# Fitting a helical minibinder to a bacterial NIPSNAP protein

The site on this bacterial NIPSNAP domain-containing protein posed a problem of mixed chemistry. Aromatic and aliphatic side chains lay beside amides and carboxylates, so a binder had to cover nonpolar surface without stripping polar groups of their hydrogen-bond partners.

Target sequence: MSRSLITHWRGPLKFLLSLPIALSFLASLQATPQGPTDHPYAVAYYYKVKWGHYDEFLRLFKKNHWPLLKAEQEQGRILRVEAYQPTFHGEGRADWHFMTIIVYKNWNAVIDQSGREALLRRLFPDQERFQAEERRRFELLEAHWDIPLTPVPLDR

Starting binder, 79 residues: MPEFDTAEEFADYFIEFYRRLRREGRDRPSDDDEYEELYEVFSDVIDRGLFDEFADAFNANATPDERRFLLDFISYWMK

This is the structural model for those sequences.
């Protein structure tokens, strides 16, 4: 992994709701303008971790990545984050050790890194440590890949 | 590092980068220099405030595989 990628981390990169009447206004929030690509966009992210390193990987993920995902969820760029590990591992059936499913607001939210660098500096004031631990988190991986997911309507 | 005037040129660069890889029988960058080049180009899009225009141009022209390439790049280097 190039050191220059780490040094170039960039982030950068209406309605009051307080009463039972607000629940009827939530039904009207669908009037918010949406563009042609404004569909929820789900991605599964898979992590295959080097032998003996899963606990360290998970600790670093929770320390240095989850706060960012949580902030993006609070901002509305991410609608949902779920994380899983196989219940049974080592039988040759799973080629991954940790995975997340992230549902983004839309495709542009997946690829937009605007404001990410500023957010990361706020979340992790010690940027040297943050960058070193993110390098470590990725060094612990044997493989990392993603799969976009298309929902299948089960009632139609 | 390539320099461009418009978001459309940035989007075309990213798409053509992937198409070159495919012509070479590859589906991702093979070394740190190639990853660094893509990172610097994408960071320039962000720094110049061109993301929305970049996204419009990219989305209008990119095949599903090219969208996957951008997603994988973002997942590997930015997420």
């Amino acid at each position: 992994m190039s050191r220059s990628l780490i040094t170039h981390w960039r982030g950068p990169l209406k309605f009051l709701l307080s009463l039972p009447i607000a629940l009827s206004f939530l039904a009207s929030l669908q009037a918010t303008p949406q563009g042609p690509t404004d569909h929820p966009y789900a991605v599964a992210y898979y992590y295959k971790v080097k032998w003996g390193h899963y606990d360290e990987f998970l600790r670093l993920f929770k320390k240095n990545h989850w706060p960012l995902l949580k902030a993006e969820q609070e901002q509305g760029r991410i609608l949902r984050v779920e994380a899983y590990q196989p219940t049974f591992h080592g039988e040759g059936r799973a080629d991954w050790h940790f995975m997340t499913i992230i549902v983004y607001k839309n495709w542009n939210a997946v690829i937009d890194q605007s404001g990410r660098e500023a957010l990361l500096r706020r979340l992790f004031p010690d940027q040297e440590r943050f960058q070193a631990e993110e390098r470590r988190r990725f060094e612990l991986l044997e493989a990392h890949w993603d799969i976009p997911l298309t929902p299948v309507p089960l009632d139609r | 590092m390539p320099e461009f005037d418009t978001a459309e040129e940035f989007a075309d660069y990213f798409i053509e980068f992937y198409r070159r890889l495919r012509r070479e029988g590859r589906d991702r960058p093979s070394d740190d220099d190639e990853y660094e080049e893509l990172y610097e180009v994408f960071s320039d899009v962000i720094d110049r405030g061109l993301f929305d225009e970049f996204a419009d141009a990219f989305n209008a022209n990119a095949t599903p595989d090219e969208r996957r390439f951008l997603l994988d790049f973002i997942s590997y280097w930015m997420k």

The binder's second, third and fourth helices faced the target's Trp107 to Arg116 stretch, and the fourth also reached a target strand bearing Asp146 and Pro148. Each mutant was made from, and compared with, the best design so far, called the working design. All structures and binding outcomes here were computed, not measured.

## L70A and L71I

Carrying L70A and L71I, the binder was predicted to attach less firmly. In helix 4, Leu70 had rested on target Ile111, and Leu71 on target Trp107 and Pro148. Shortening one and branching the other nearer the backbone may have spoiled this nonpolar fit, although the mutant gave no reliable pose.

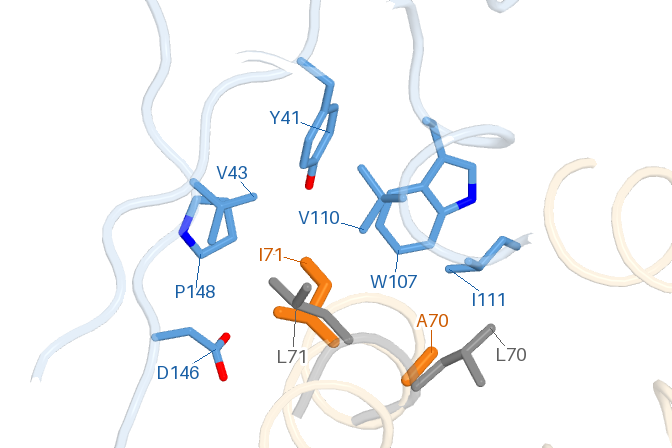
L70A and L71I overlaid on the earlier pose, with old side chains gray, new ones orange and target residues, including Trp107, Ile111 and Pro148, blue. Here and below, any dashes link polar atoms that lie close in one sampled model; the description keeps to bonds found in a majority of the models.

## Y76I and W77Y

Y76I with W77Y left the predicted hold looser. Neither helix 4 residue had touched the target consistently, so the contacts did not explain the loss.

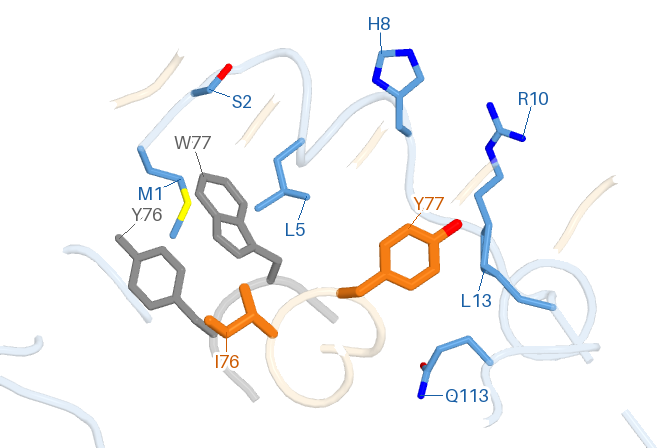
Y76I and W77Y overlaid on the earlier pose, with target Leu5, His8 and Gln113.

## F51H and R67K

Relative to the working design, F51H with R67K made a poorer predicted binder. Phe51 in helix 3 had covered target Asn108, Ile111 and Asp112, while Arg67 in helix 4 lay against target Trp107. Histidine is more polar than phenylalanine, and lysine lacks arginine's flat guanidinium, so either could have weakened packing.

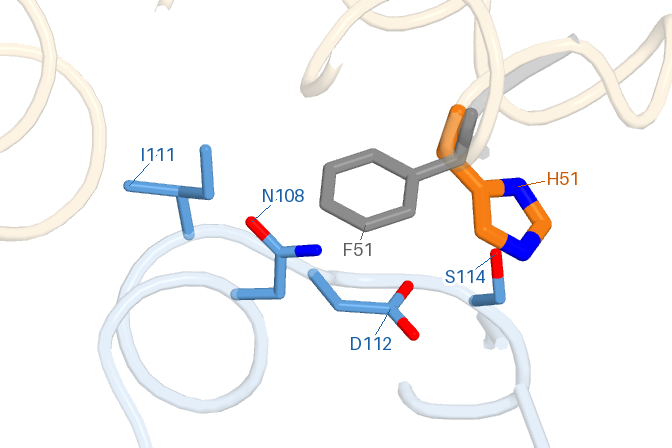
F51H overlaid on the earlier pose, with target Asn108, Ile111 and Asp112.

## S43W and N59P

With S43W and N59P, the binder was expected to attach less firmly. Ser43 in helix 2 had no regular target partner, but Asn59 in helix 3 had hydrogen-bonded to target Trp107 and Asn108. Proline removed that amide and may have distorted the helix, though the bulky tryptophan could also have contributed.

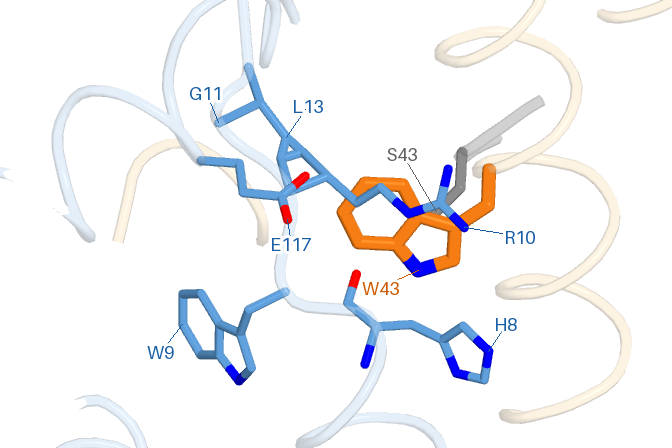
S43W overlaid on the earlier pose, with target Trp9, Arg10 and Glu117.

## E36L

E36L loosened the modelled hold. It replaced a helix 2 carboxylate with hydrocarbon, but the binder's Glu36 had made no lasting target contact, leaving the cause unclear.

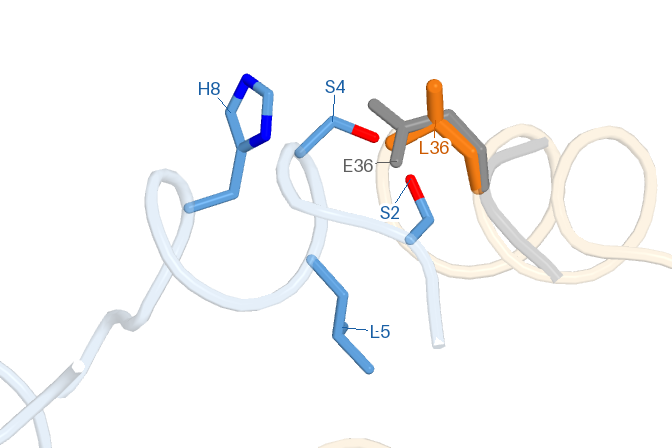
E36L overlaid on the earlier pose, with target Ser4, Leu5 and His8.

## F51S and Y76F

F51S with Y76F gave a poorer predicted binder than the working design. Serine was probably too small to replace the ring against target Ile111 and Asp112. The effect of removing the hydroxyl from binder Tyr76 was not isolated.

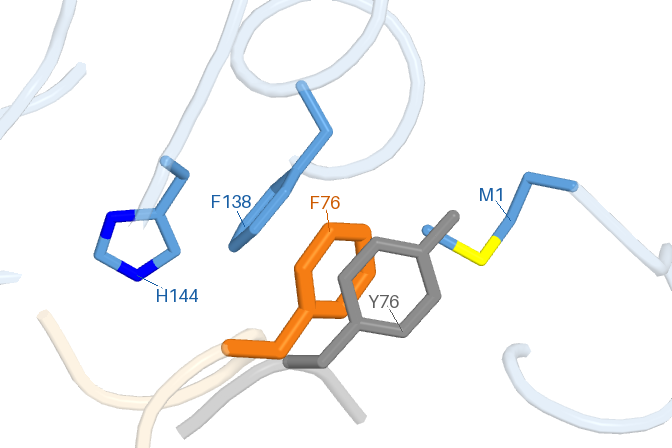
Y76F overlaid on the earlier pose, with target Met1, Phe138 and His144.

## F51Y

Carrying F51Y alone, the binder was predicted to attach less firmly. The only addition was a hydroxyl, which may have been crowded or poorly solvated near target Asn108, Ile111 and Asp112. No dependable pose was available to check this.

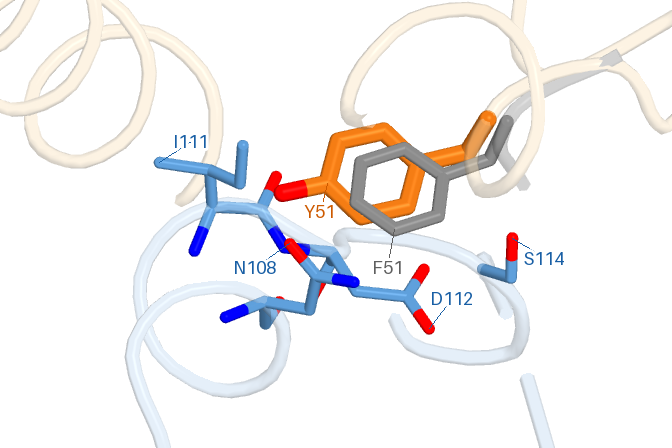
F51Y overlaid on the earlier pose, with target Asn108, Ile111 and Asp112.

## R67F

R67F left the computed hold looser. Binder Arg67 had leaned on target Trp107, and an indole ring can attract a cation as well as pack against it. A rigid, neutral phenyl group apparently made an inadequate substitute.

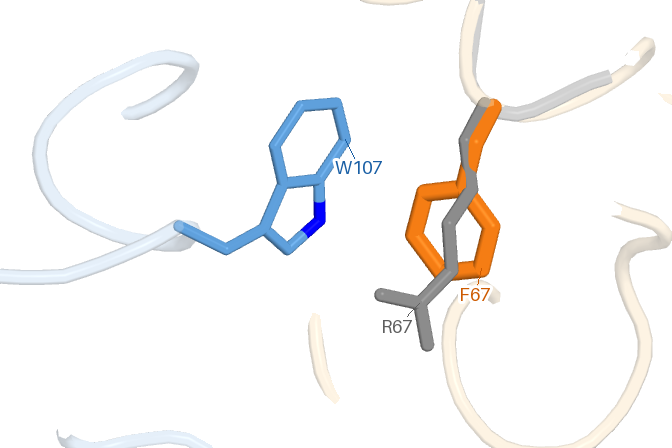
R67F overlaid on the earlier pose, with target Trp107.

## S75A

Against the working design, S75A made a poorer predicted binder. Ser75 in helix 4 had hydrogen-bonded to target Asp146, so deleting its hydroxyl probably deprived that carboxylate of a partner. The starting sequence remained the working design.

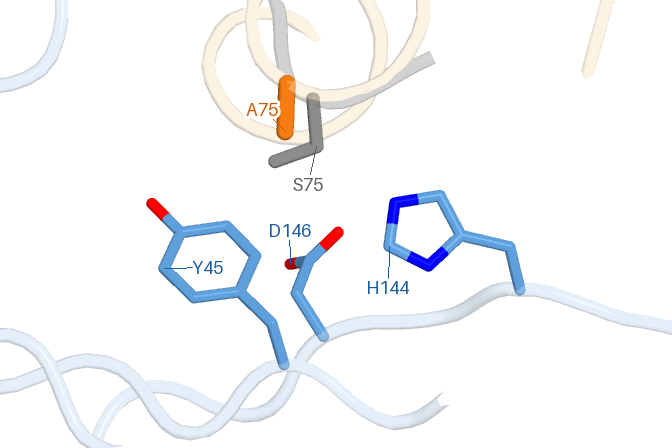
S75A overlaid on the earlier pose, with target Tyr45, His144 and Asp146.

## M78Y

Carrying M78Y, the binder was predicted to attach far more firmly, and this mutant became the working design. Met78, at the end of helix 4, had touched target Gln113 and formed a backbone hydrogen bond with target Arg116. Tyrosine kept both contacts and also packed against Arg116, plausibly because a broad ring suits arginine's long side chain.

The binder also shifted, bringing its Lys79 against target Tyr45 and into a backbone hydrogen bond with target Tyr47. These gains apparently outweighed a new approach of like charges, binder Asp47 and target Glu117.

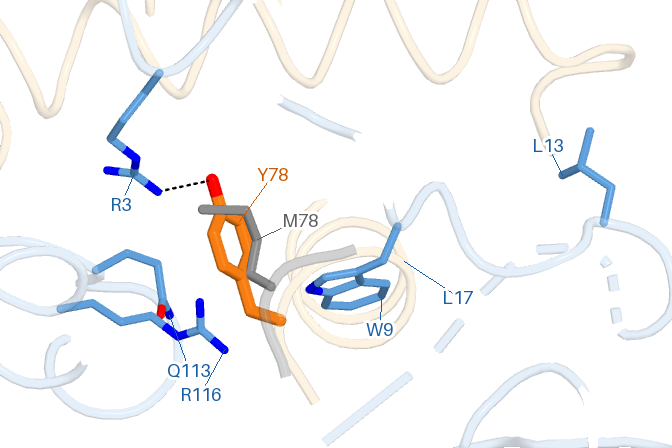
M78Y with target Trp9, Gln113 and Arg116.

## R67F and I74L

R67F with I74L left the predicted hold far looser. These helix 4 positions had met target Trp107 and Ile111, respectively. R67F had already been unfavorable alone, while leucine's different branching may or may not have added to the loss.

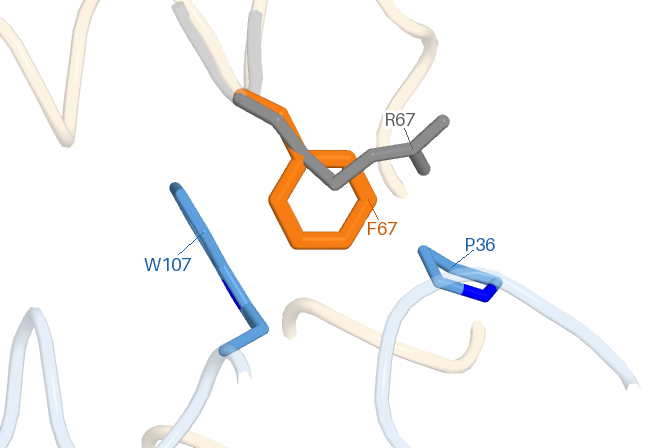
R67F overlaid on the earlier pose, with target Pro36 and Trp107.

## F51L and W77Y

Relative to the working design, F51L with W77Y made a much poorer predicted binder. Binder Phe51 had covered target Ile111 and Asp112, and in the working design's shifted pose Trp77 had reached target Trp9. Both replacements were smaller, so either might have left packing incomplete.

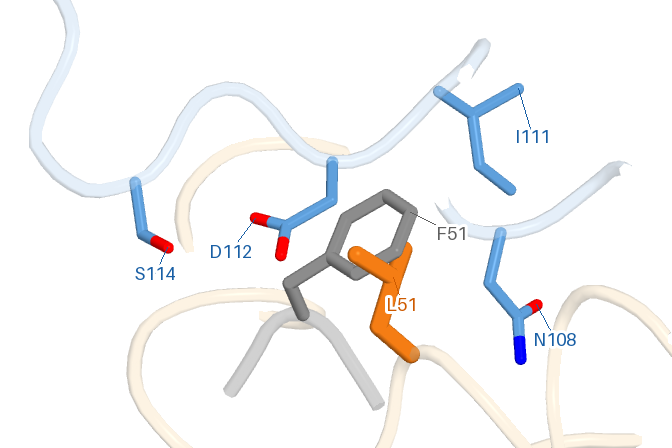
F51L with target Asn108, Ile111 and Asp112.

## R68K and L71F

With R68K and L71F, the binder was expected to attach more firmly, and both helix 4 edits were carried forward. Leu71 had contacted target Trp107, Asp146 and Pro148. Phenylalanine retained these and reached target Val43 and Val110, suggesting that it filled a nonpolar hollow more completely. Lys68 had no steady partner, whereas Arg68 had touched target Pro148 and held target Asp146 by a salt bridge and a hydrogen bond to its backbone.

As the pose adjusted, binder Lys79 moved its backbone hydrogen bond from target Tyr47 to His144. Target Asp146 lost packing from binder Ser75 but escaped the like charge of binder Asp72. The new ring offered a plausible explanation, but neither edit was tested alone.

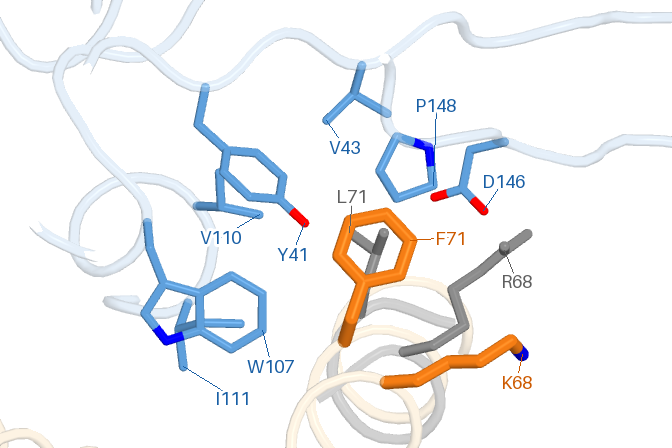
L71F and R68K with target Val43, Trp107, Val110, Asp146 and Pro148.

## F42Y and K68R

F42Y with K68R left the predicted hold about as it was, and neither was retained. Phe42 in helix 2 had rested on target Ile111 and Gln113. Tyrosine hydrogen-bonded to the backbone of both and still packed against Gln113, while binder Arg68 found no stable partner. The binder shifted, its Ile74 gaining target Gln113 as its Ile46 lost that contact and its Phe51 left target Asn108. Gains and losses may have cancelled.

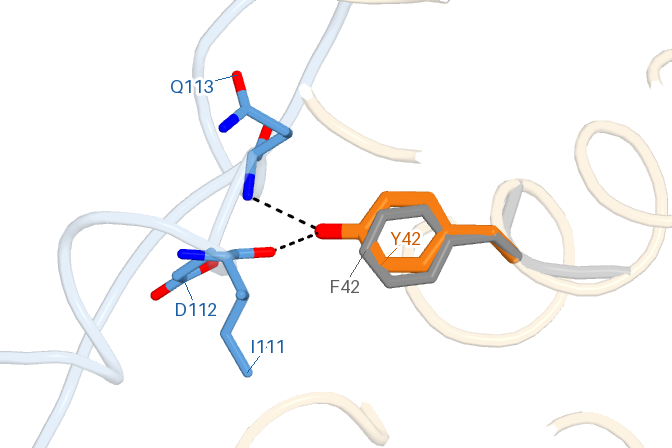
F42Y with target Ile111, Asp112 and Gln113, the old binder overlaid on the new pose.

## F10A and K68R

F10A with K68R made a roughly equivalent predicted binder, so the working design stood. The pose moved, but neither position 10 in helix 1 nor position 68 engaged the target consistently before or after.

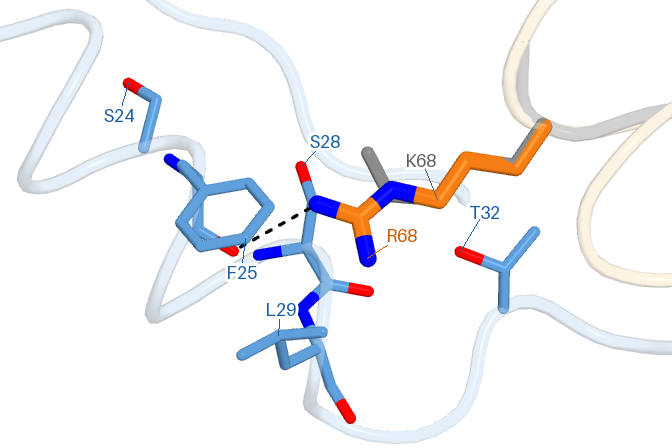
K68R with target Phe25, Ser28 and Leu29, the old binder overlaid on the new pose.

## F42Y and N59D

Carrying F42Y and N59D, the binder was predicted to attach far less firmly. Its Asn59 had touched target Thr37 and hydrogen-bonded to target Trp107 and Asn108. Aspartate has a similar shape but adds charge and lacks the amide's hydrogen-bond donor. Since F42Y had been tolerated in another pairing, N59D was the likelier cause.

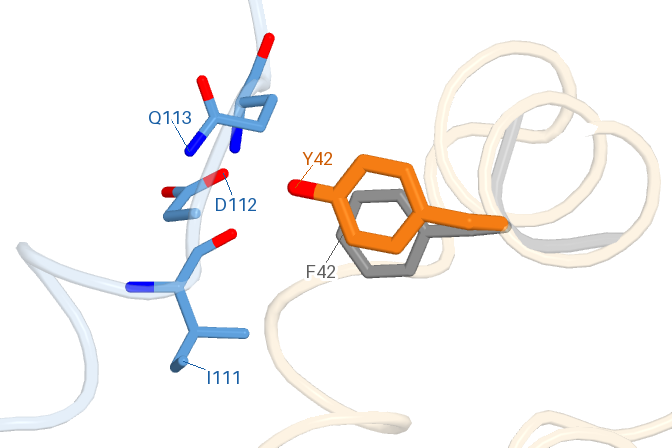
F42Y overlaid on the earlier pose, with target Ile111, Asp112 and Gln113.

## F10A and F42Y

F10A with F42Y tightened the predicted hold, and both entered the working design. Binder Tyr42 again hydrogen-bonded to the backbone of target Ile111 and Gln113, while Ala10 had no regular target contact. In the shifted pose, binder Ile74 gained target Gln113, and binder Asp52 moved away from the like charge of target Asp112. The binder's Phe51 and Arg67 lost target Asn108 and Pro36, respectively.

Each edit had made little difference alongside K68R, so the gain belonged to the pair, and the contacts did not fully explain it.

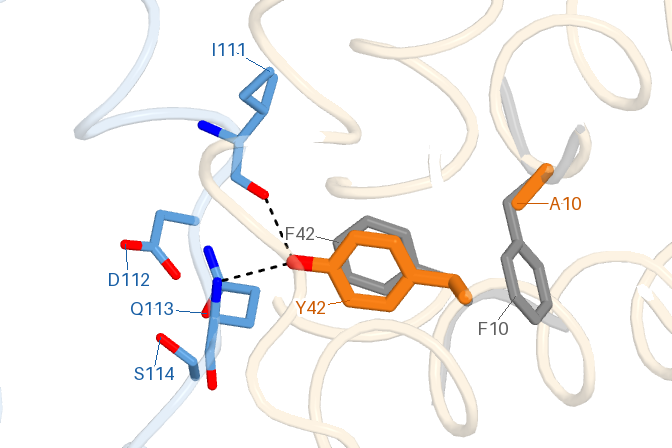
F42Y and F10A with target Ile111, Asp112, Gln113 and Ser114.

## F51S and F71L

Relative to the working design, F51S with F71L made a far poorer predicted binder. Binder Ser51 hydrogen-bonded to target Asp112 but lost Ile111, and binder Leu71 no longer reached target Val110. The pose shifted, breaking hydrogen bonds from binder Tyr42 to target Gln113 and from binder Lys79 to target His144. New contacts, including a salt bridge between binder Lys68 and target Asp146, apparently could not compensate.

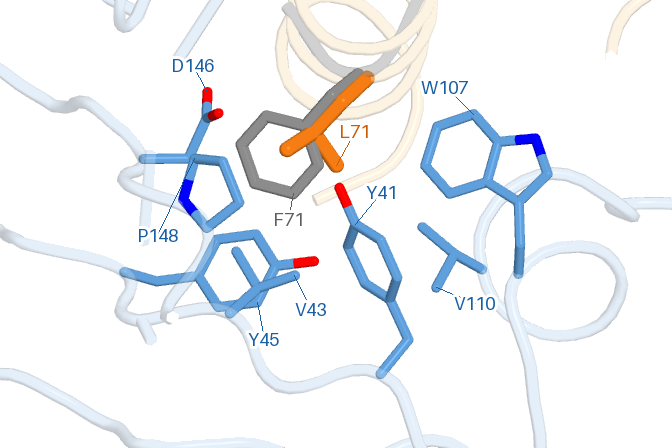
F71L with target Val43, Trp107 and Val110, the old binder overlaid on the new pose.

## What the target wanted from a binder

The best design carried F10A, F42Y, R68K, L71F and M78Y. It had a confidently modelled interface and was predicted to bind far better than the start.

Final sequence: MPEFDTAEEAADYFIEFYRRLRREGRDRPSDDDEYEELYEVYSDVIDRGLFDEFADAFNANATPDERKFLFDFISYWYK

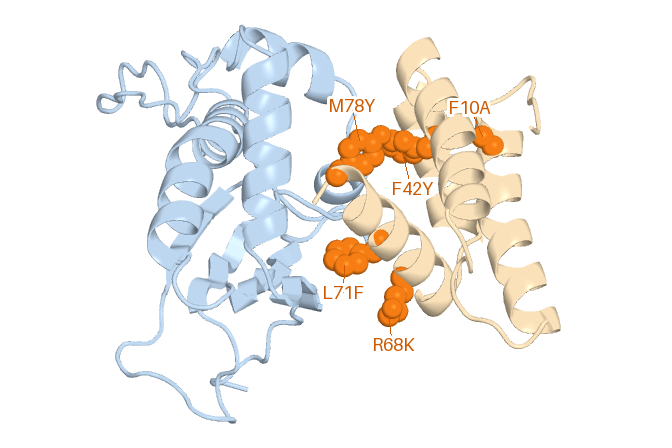
The whole final complex, with the target pale blue, the binder pale orange and side chains that differ from the start as orange spheres.

The predictions favored aromatic rings on the binder: Tyr78 against target Gln113 and Arg116, Phe51 over target Ile111 and Asp112, and Phe71 among target Val43, Trp107, Val110 and Pro148. Tyr42 added hydrogen bonds to the target backbone, though it, like Phe71, was favored only as part of a pair.

Around these rings, the favored binder kept aliphatic Leu70 and Ile74 on target Ile111, Arg67 on target Trp107, the Asn59 amide at target Trp107 and Asn108, and the Ser75 hydroxyl at target Asp146. Single edits argued against tyrosine at binder position 51, phenylalanine at 67, alanine at 75 and leucine at 36. Less directly, the paired predictions discouraged smaller side chains at 51, 70 and 71, and proline or a negative charge at 59.